Interviewer: What is the target, and where does the binder sit?

Designer: The target is the UPF0102 protein SAMN05660299_02097 from Bacillota. The binder, a 68-residue helical minibinder, covers a site formed by helix, strands and loops. All structures and binding outcomes here are computed, and only experiments could confirm them.

Interviewer: The target sequence is: MKDKELGNLGESLAVKYLRNHGYTILIKNFRTRIGEIDIIAQKNNMIIFIEVKTRISFHYGRPSEAVEYRKQYKLKKVAEGYLTQKNSWNSPCRFDVIEVMAGADKNYRIHHIKNAFIVSY

The starting binder is: MKLTEEERRRAIEELLREFEREAKKGDPRAPFIFNLKLAQVLSDLSDEEQIARGEEFKRRMEEIARRQ

A model of the two together, with the target as the first chain:
Amino acid sequence: MKDKELGNLGESLAVKYLRNHGYTILIKNFRTRIGEIDIIAQKNNMIIFIEVKTRISFHYGRPSEAVEYRKQYKLKKVAEGYLTQKNSWNSPCRFDVIEVMAGADKNYRIHHIKNAFIVSY
Amino acid sequence: MKLTEEERRRAIEELLREFEREAKKGDPRAPFIFNLKLAQVLSDLSDEEQIARGEEFKRRMEEIARRQ
């Protein structure tokens, strides 16, 4: 329950950040059979697929690349579903990560990591 | 990743050649993959420059697709 509530708060903060920085929110929690993208946003004609990571503190030693690889594959497939539904295959696009770091006294920091994915065919 | 303009130009031309090959195979994902790879090549540029370049190369992909 606390983890779900923290995730929901993180997503809400990411949405506020994005709107304040000139992004339009197209959809939240876009879901297909394969998975979910937390936020799909737009800046001019560029579509940005966004994963939100919410943390209470920064820990030394991140999860392995194997976990990141499987999640990247899943997110690419979900994005393909979105582009198919919207018939938007030609739109410029990228994948970003937004890290929301919660401080001890309700101070939150946003770290927006642009172009967060490595892509191959 | 910081690229010289010449390195960036060469990388983009290679991506366009890849796009053309994949589009000839009829892969509907070809523009999506091109755009994601293009974003990596442009990652050291501002959002405004990335957007402007994305619009430029969308037009070039459309031209290539018309020839298919």
């Amino acid at each position: 329950m606390k983890d779900k509530e923290l995730g929901n708060l993180g997503e809400s903060l990411a949405v506020k950040y994005l709107r304040n920085h000139g992004y339009t929110i197209l959809i939240k929690n876009f879901r297909t059979r394969i998975g979910e993208i937390d936020i799909i946003a737009q800046k001019n004609n560029m579509i940005i697929f966004i994963e939100v990571k919410t943390r209470i503190s920064f820990h030394y030693g991140r999860p392995s690349e194997a976990v990141e690889y499987r999640k990247q594959y899943k997110l690419k497939k979900v994005a393909e579903g979105y582009l198919t539904q919207k018939n938007s295959w030609n739109s410029p696009c990228r994948f970003d990560v937004i890290e929301v770091m919660a401080g001890a006294d309700k101070n939150y920091r946003i770290h927006h990591i642009k172009n967060a994915f490595i892509v191959s065919y | 990743m910081k690229l010289t303009e010449e390195e960036r130009r060469r990388a983009i031309e290679e991506l366009l050649r890849e796009f053309e090959r994949e589009a000839k195979k009829g892969d509907p994902r070809a523009p999506f993959i091109f755009n994601l790879k293009l974003a990596q090549v442009l990652s050291d540029l501002s959002d405004e420059e990335q957007i402007a370049r994305g619009e430029e190369f969308k037009r070039r992909m459309e031209e290539i697709a018309r020839r298919q």

The first mutant combines E18I, R29L and N35M. Binder E18 grazes target Y121, R29 forms a salt bridge with target E80 and rests on W89, and N35 hydrogen-bonds to the target's S91 backbone. What happens?

Designer: A large predicted loss, with no reliable placement on the target. Hydrophobic side chains cannot make that salt bridge or hydrogen bond, which may explain it, though no single replacement can be blamed.

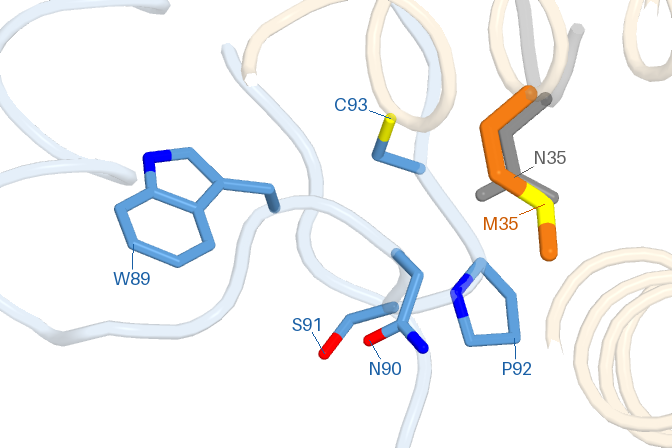
N35M near target S91 and P92, with the old side chain gray, the new one orange and target residues blue. These views use one predicted model apiece and draw its polar contacts as dashes; the discussion ignores those that don't recur across predictions.

Interviewer: What about K37F with Q40L, on helix 2? The lysine lies against target V119 and Y121, and the glutamine bonds to the target's F117 backbone.

Designer: The pair gives a predicted loss. Binder F37 finds no steady partner, while L40 touches target I118 without the hydrogen bond. Several contacts elsewhere also disappear, so the added hydrophobic surface seems not to repay what is removed.

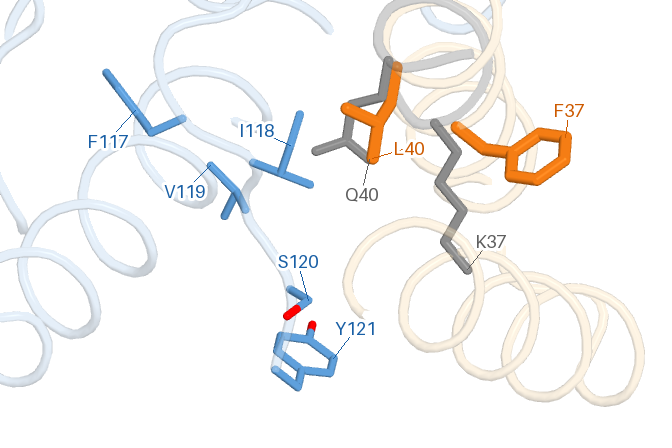
Q40L and K37F beside target F117, I118, V119 and Y121.

Interviewer: Take F19G, P31A and L36M. Binder F19 brushes target Y121, P31 meets target W89 and N90, and L36 covers target C93, R94, F95 and V119.

Designer: That is a predicted loss, and the binding position becomes uncertain. Glycine may destabilize helix 1, and flexible methionine may fit the target strand less well than leucine.

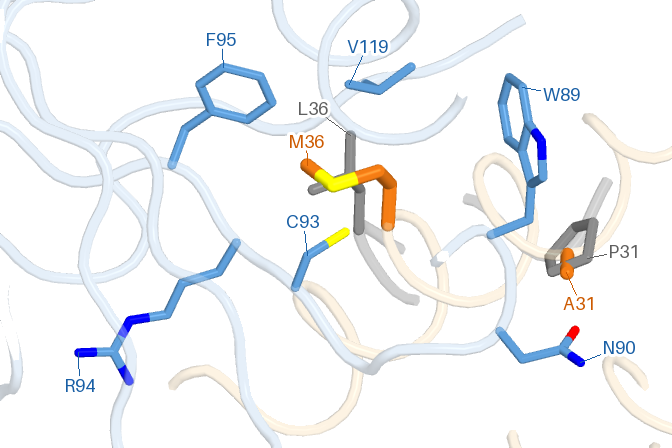
L36M and P31A with target W89, N90, C93 and F95.

Interviewer: And K58H alone? This helix 3 lysine leans on target N90.

Designer: A loss is predicted. Histidine keeps that contact and adds a hydrogen bond to the same residue's backbone, but other binder residues lose contacts with target W89, Y121 and Y23. Those changes may outweigh the new bond.

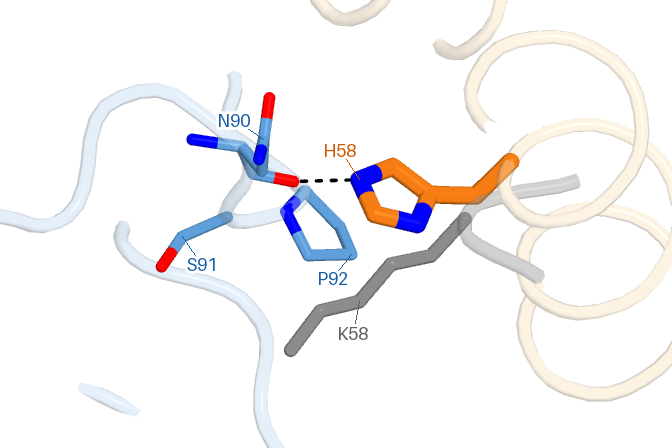
K58H beside target N90, S91 and P92.

Interviewer: How about F19I, E22R and F32I? The first two positions, on helix 1, touch target Y121. Binder F32, on helix 2, sits among target A79, E80, L83, W89, C93 and F95.

Designer: The predicted loss is large, and no convincing complex emerges. Shorter, branched isoleucine probably cannot fill that mostly hydrophobic pocket as a ring does, although the helix 1 replacements may contribute.

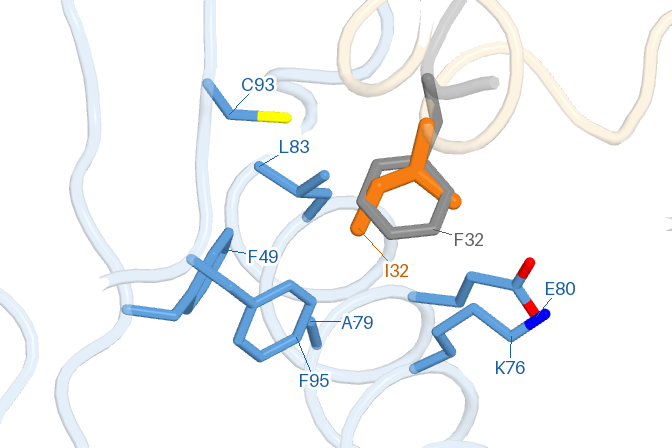
F32I among target A79, E80, L83, C93 and F95.

Interviewer: Next come I33L and D47Q. Binder I33 touches target V119 and Y121. D47, on helix 3, hydrogen-bonds to target Y23 and forms salt bridges with target K43, R94 and K114.

Designer: They bring a predicted loss, leaving the new contacts unclear. Neutral glutamine gives up the charge facing that positive cluster, a plausible cause that cannot be separated from the leucine's effect.

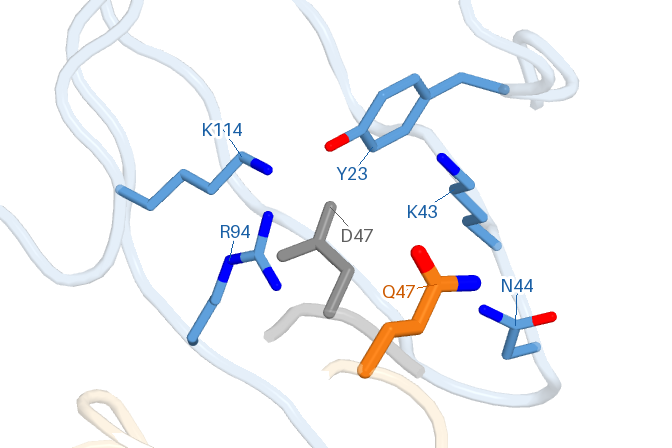
D47Q with target Y23, K43, R94 and K114.

Interviewer: What does N35I do by itself? The asparagine bonds to the target's S91 backbone and rests against P92.

Designer: It causes a large predicted loss, with no dependable pose. This isolates binder position 35. Isoleucine's side chain cannot hydrogen-bond, so it probably leaves the target loop's backbone without a partner.

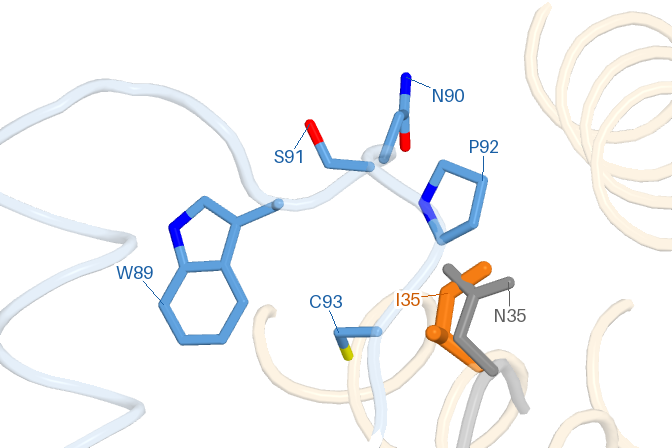
N35I laid onto the earlier design's pose, near target N90, S91 and P92.

Interviewer: The working design is still the starting one. What about D47E, at the aspartate facing target Y23, K43, R94 and K114?

Designer: A predicted gain, making this the working design. The longer glutamate keeps only the salt bridge to target K43 and adds a hydrogen bond to target N44. Binder D27 and R29 now touch target Y121, while R29 loses its bridge to target E80. These mixed changes do not clearly explain the gain.

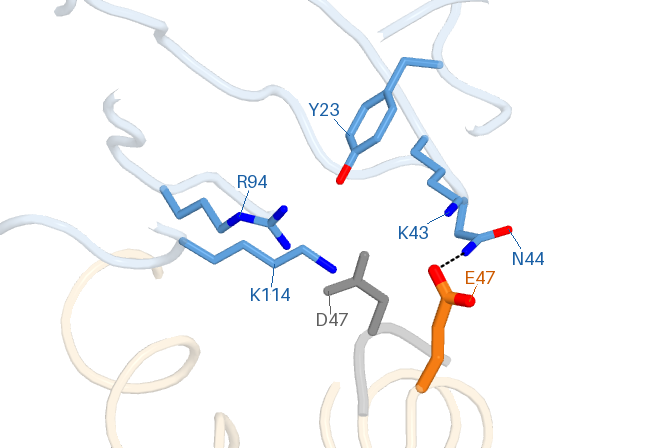
D47E with target Y23, K43, N44, R94 and K114.

Interviewer: Now E47Y, I51L and K58Y, all on helix 3. The old residues contact target K43, N44 and N90, respectively.

Designer: This mutant shows a large predicted loss and cannot be placed reliably. Removing the negative charge may matter, as may fitting two bulky rings against polar surfaces.

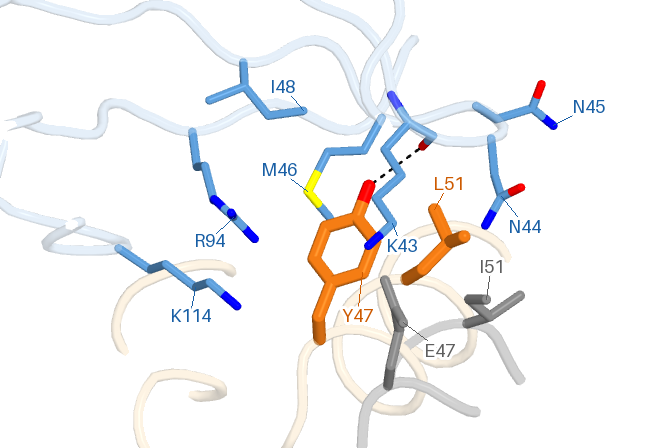
E47Y and I51L near target K43, N44, M46 and R94.

Interviewer: And P31A with F32V? The proline touches target N90, and the phenylalanine occupies the pocket around target L83.

Designer: Together they produce a large predicted loss. The binder shifts, with A31 touching target W89 and N90. Valine keeps target E80, L83 and W89, adding a backbone bond to the last, but misses A79, C93 and F95. It appears too small for the pocket.

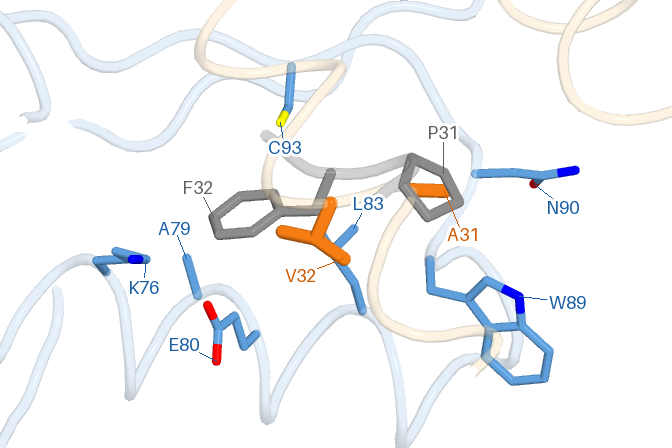
F32V and P31A with target E80, L83, W89 and N90.

Interviewer: Consider N35D, I51W and K58R. Binder N35 now bonds to the backbones of target N90 and S91, I51 touches target N44, and K58 meets target N90.

Designer: The prediction is a large loss, without a trustworthy pose. Aspartate resembles asparagine in shape but cannot donate hydrogen bonds to backbone carbonyls. That may be the trouble, though tryptophan could also crowd the interface.

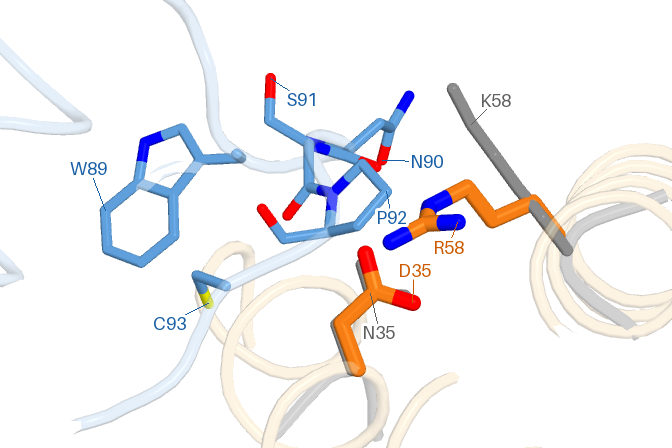
N35D and K58R laid onto the earlier design's pose, beside target N90, S91 and P92.

Interviewer: What about Q40N and I51V? The glutamine currently rests on target I118, the isoleucine on target N44.

Designer: They give a predicted gain, and both enter the working design. Each shorter side chain keeps its partner, and binder M61 now reaches target N90. Trimming may let the helices settle closer, but neither replacement can take the credit alone.

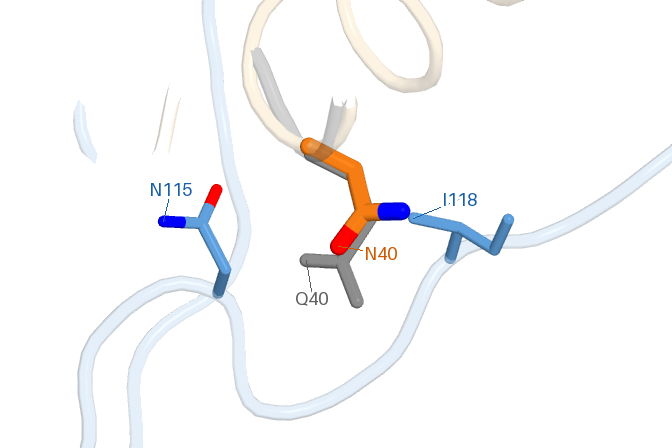
Q40N beside target N115 and I118.

Interviewer: Then N35R and E55R? Binder N35 still holds the target's N90 and S91 backbones, while E55 only skims target N45.

Designer: A large loss is predicted, and the binder's placement is unresolved. Arginine can donate hydrogen bonds but is probably too long for the asparagine's place. The charge reversal at binder position 55 could also contribute.

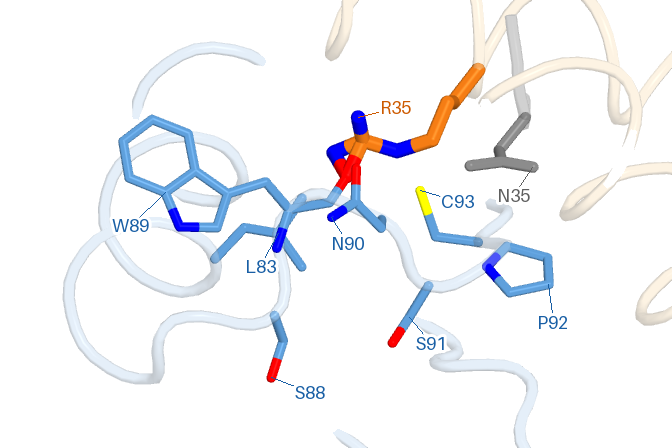
N35R near target W89, N90, S91 and P92.

Interviewer: Next are P28K, A30L and E47D. Binder P28, in a loop, grazes target W89, A30 lightly touches target Y121, and E47 pairs with target K43.

Designer: The result is a predicted gain, and all three carry forward. The pose shifts. Binder K28 lies on target W89, L30 has no steady contact, and D47 regains target Y23, R94 and K114 alongside K43. Binder F32 adds a backbone bond to target W89, while helix 1 loses contacts with target Y121. Since glutamate was favored earlier as a lone replacement, the preferred acid may depend on the pose.

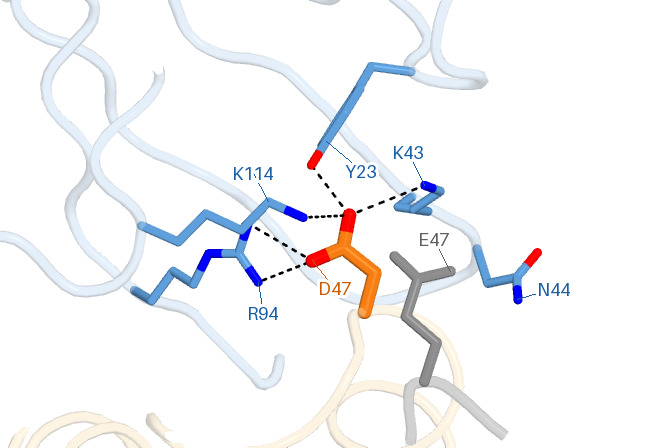
E47D with target Y23, K43, R94 and K114.

Interviewer: How do N40W and S43N fare? Binder N40 touches target I118 and bonds to the target's V119 backbone, while S43 rests on target N115.

Designer: They bring a large predicted loss. Tryptophan stays on target I118 but drops the backbone bond, while the new asparagine hydrogen-bonds to target N115. Contacts with target R94 and M46 are lost elsewhere, suggesting that extra bulk disturbs the fit.

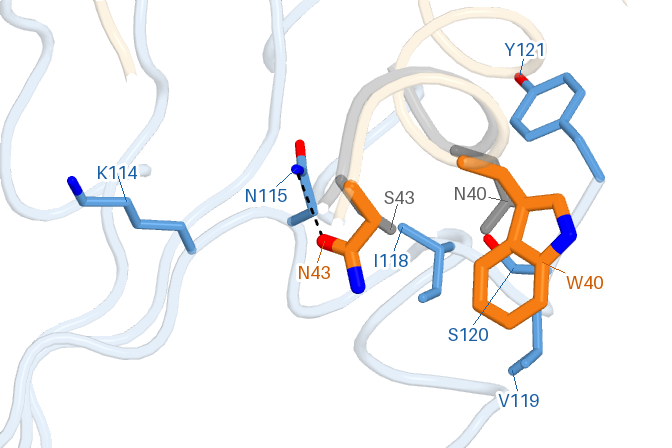
N40W and S43N beside target N115, I118 and V119.

Interviewer: And F32Y alone? The ring currently contacts target A79, E80, L83, W89 and C93.

Designer: Predicted binding is essentially unchanged, so the working design keeps phenylalanine. Tyrosine preserves those contacts and adds a hydrogen bond to the target's K76 backbone, while binder A39 loses target R94. The pocket seems to tolerate the hydroxyl without rewarding it.

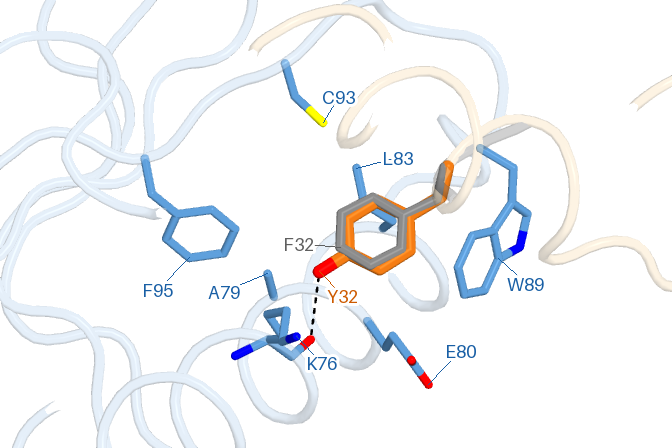
F32Y among target K76, A79, E80, L83 and W89.

Interviewer: What about F32N with N40S? These replace that same pocket ring and the asparagine contacting target I118 and V119.

Designer: There is a large predicted loss, with no clear docking position. A small polar side chain probably suits the pocket poorly, and serine may be too short to reach the target backbone.

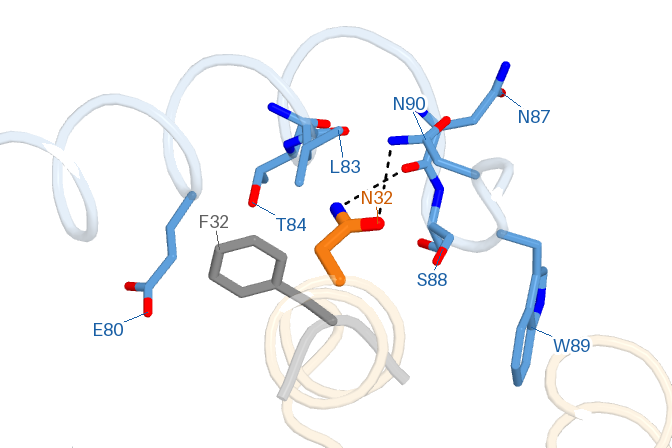
F32N near target E80, L83 and W89.

Interviewer: Take M1I, R29K and Q50M. Binder M1 has no steady contact. R29 pairs with target E80, near target K77 and against W89. Q50 touches target M46 and hydrogen-bonds to target R94.

Designer: That makes a predicted loss. Binder I1 remains unengaged and K29 keeps the salt bridge. M50 touches target R94 without the hydrogen bond, and binder A39 loses that partner. The missing glutamine is a plausible cause, though it is not isolated.

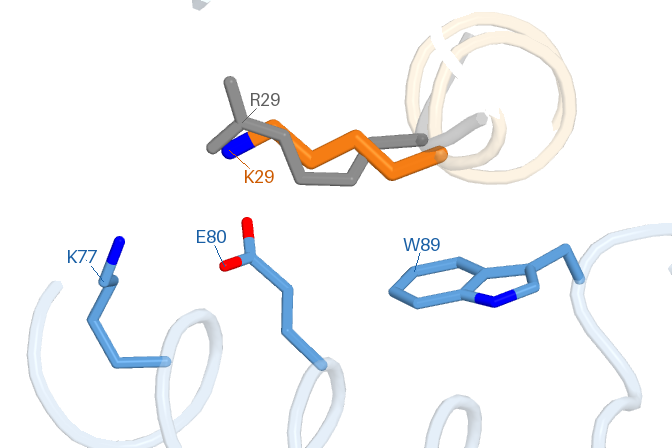
R29K with target K77, E80 and W89.

Interviewer: Which design comes out best overall?

Designer: The one carrying P28K, A30L, Q40N and I51V, with binder position 47 back at aspartate. It shows a large predicted gain over the start, and its interface is modelled confidently.

Its sequence is: MKLTEEERRRAIEELLREFEREAKKGDKRLPFIFNLKLANVLSDLSDEEQVARGEEFKRRMEEIARRQ

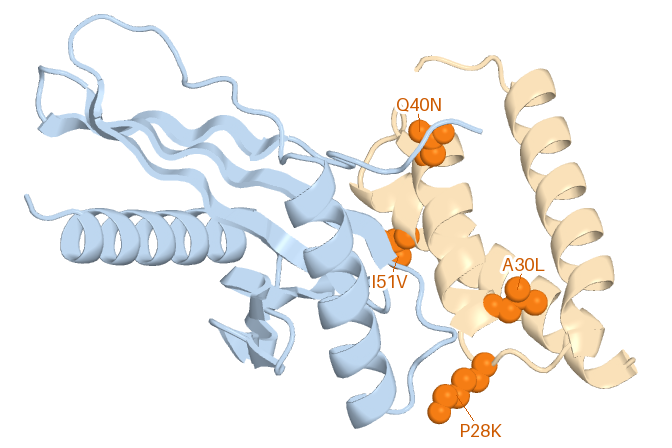
The final complex, with the target pale blue, the binder pale orange and side chains that differ from the start as orange spheres.

Interviewer: So what does this target want from a binder?

Designer: The predictions favor an aromatic ring at binder position 32, phenylalanine or tyrosine, in the pocket around target L83 and W89. They favor asparagine at 35, bonding to the target's N90 and S91 backbones, and an acid at 47, facing target K43, R94 and K114.

With less certainty, since the replacements come in combination, they favor compact residues at binder positions 40, 43 and 51, namely asparagine, serine and valine, plus leucine at 36 and glutamine at 50. They argue against shrinking the pocket ring, replacing the asparagine at 35, neutralizing 47, or trading hydrogen bonds to the target's backbone for hydrophobic bulk.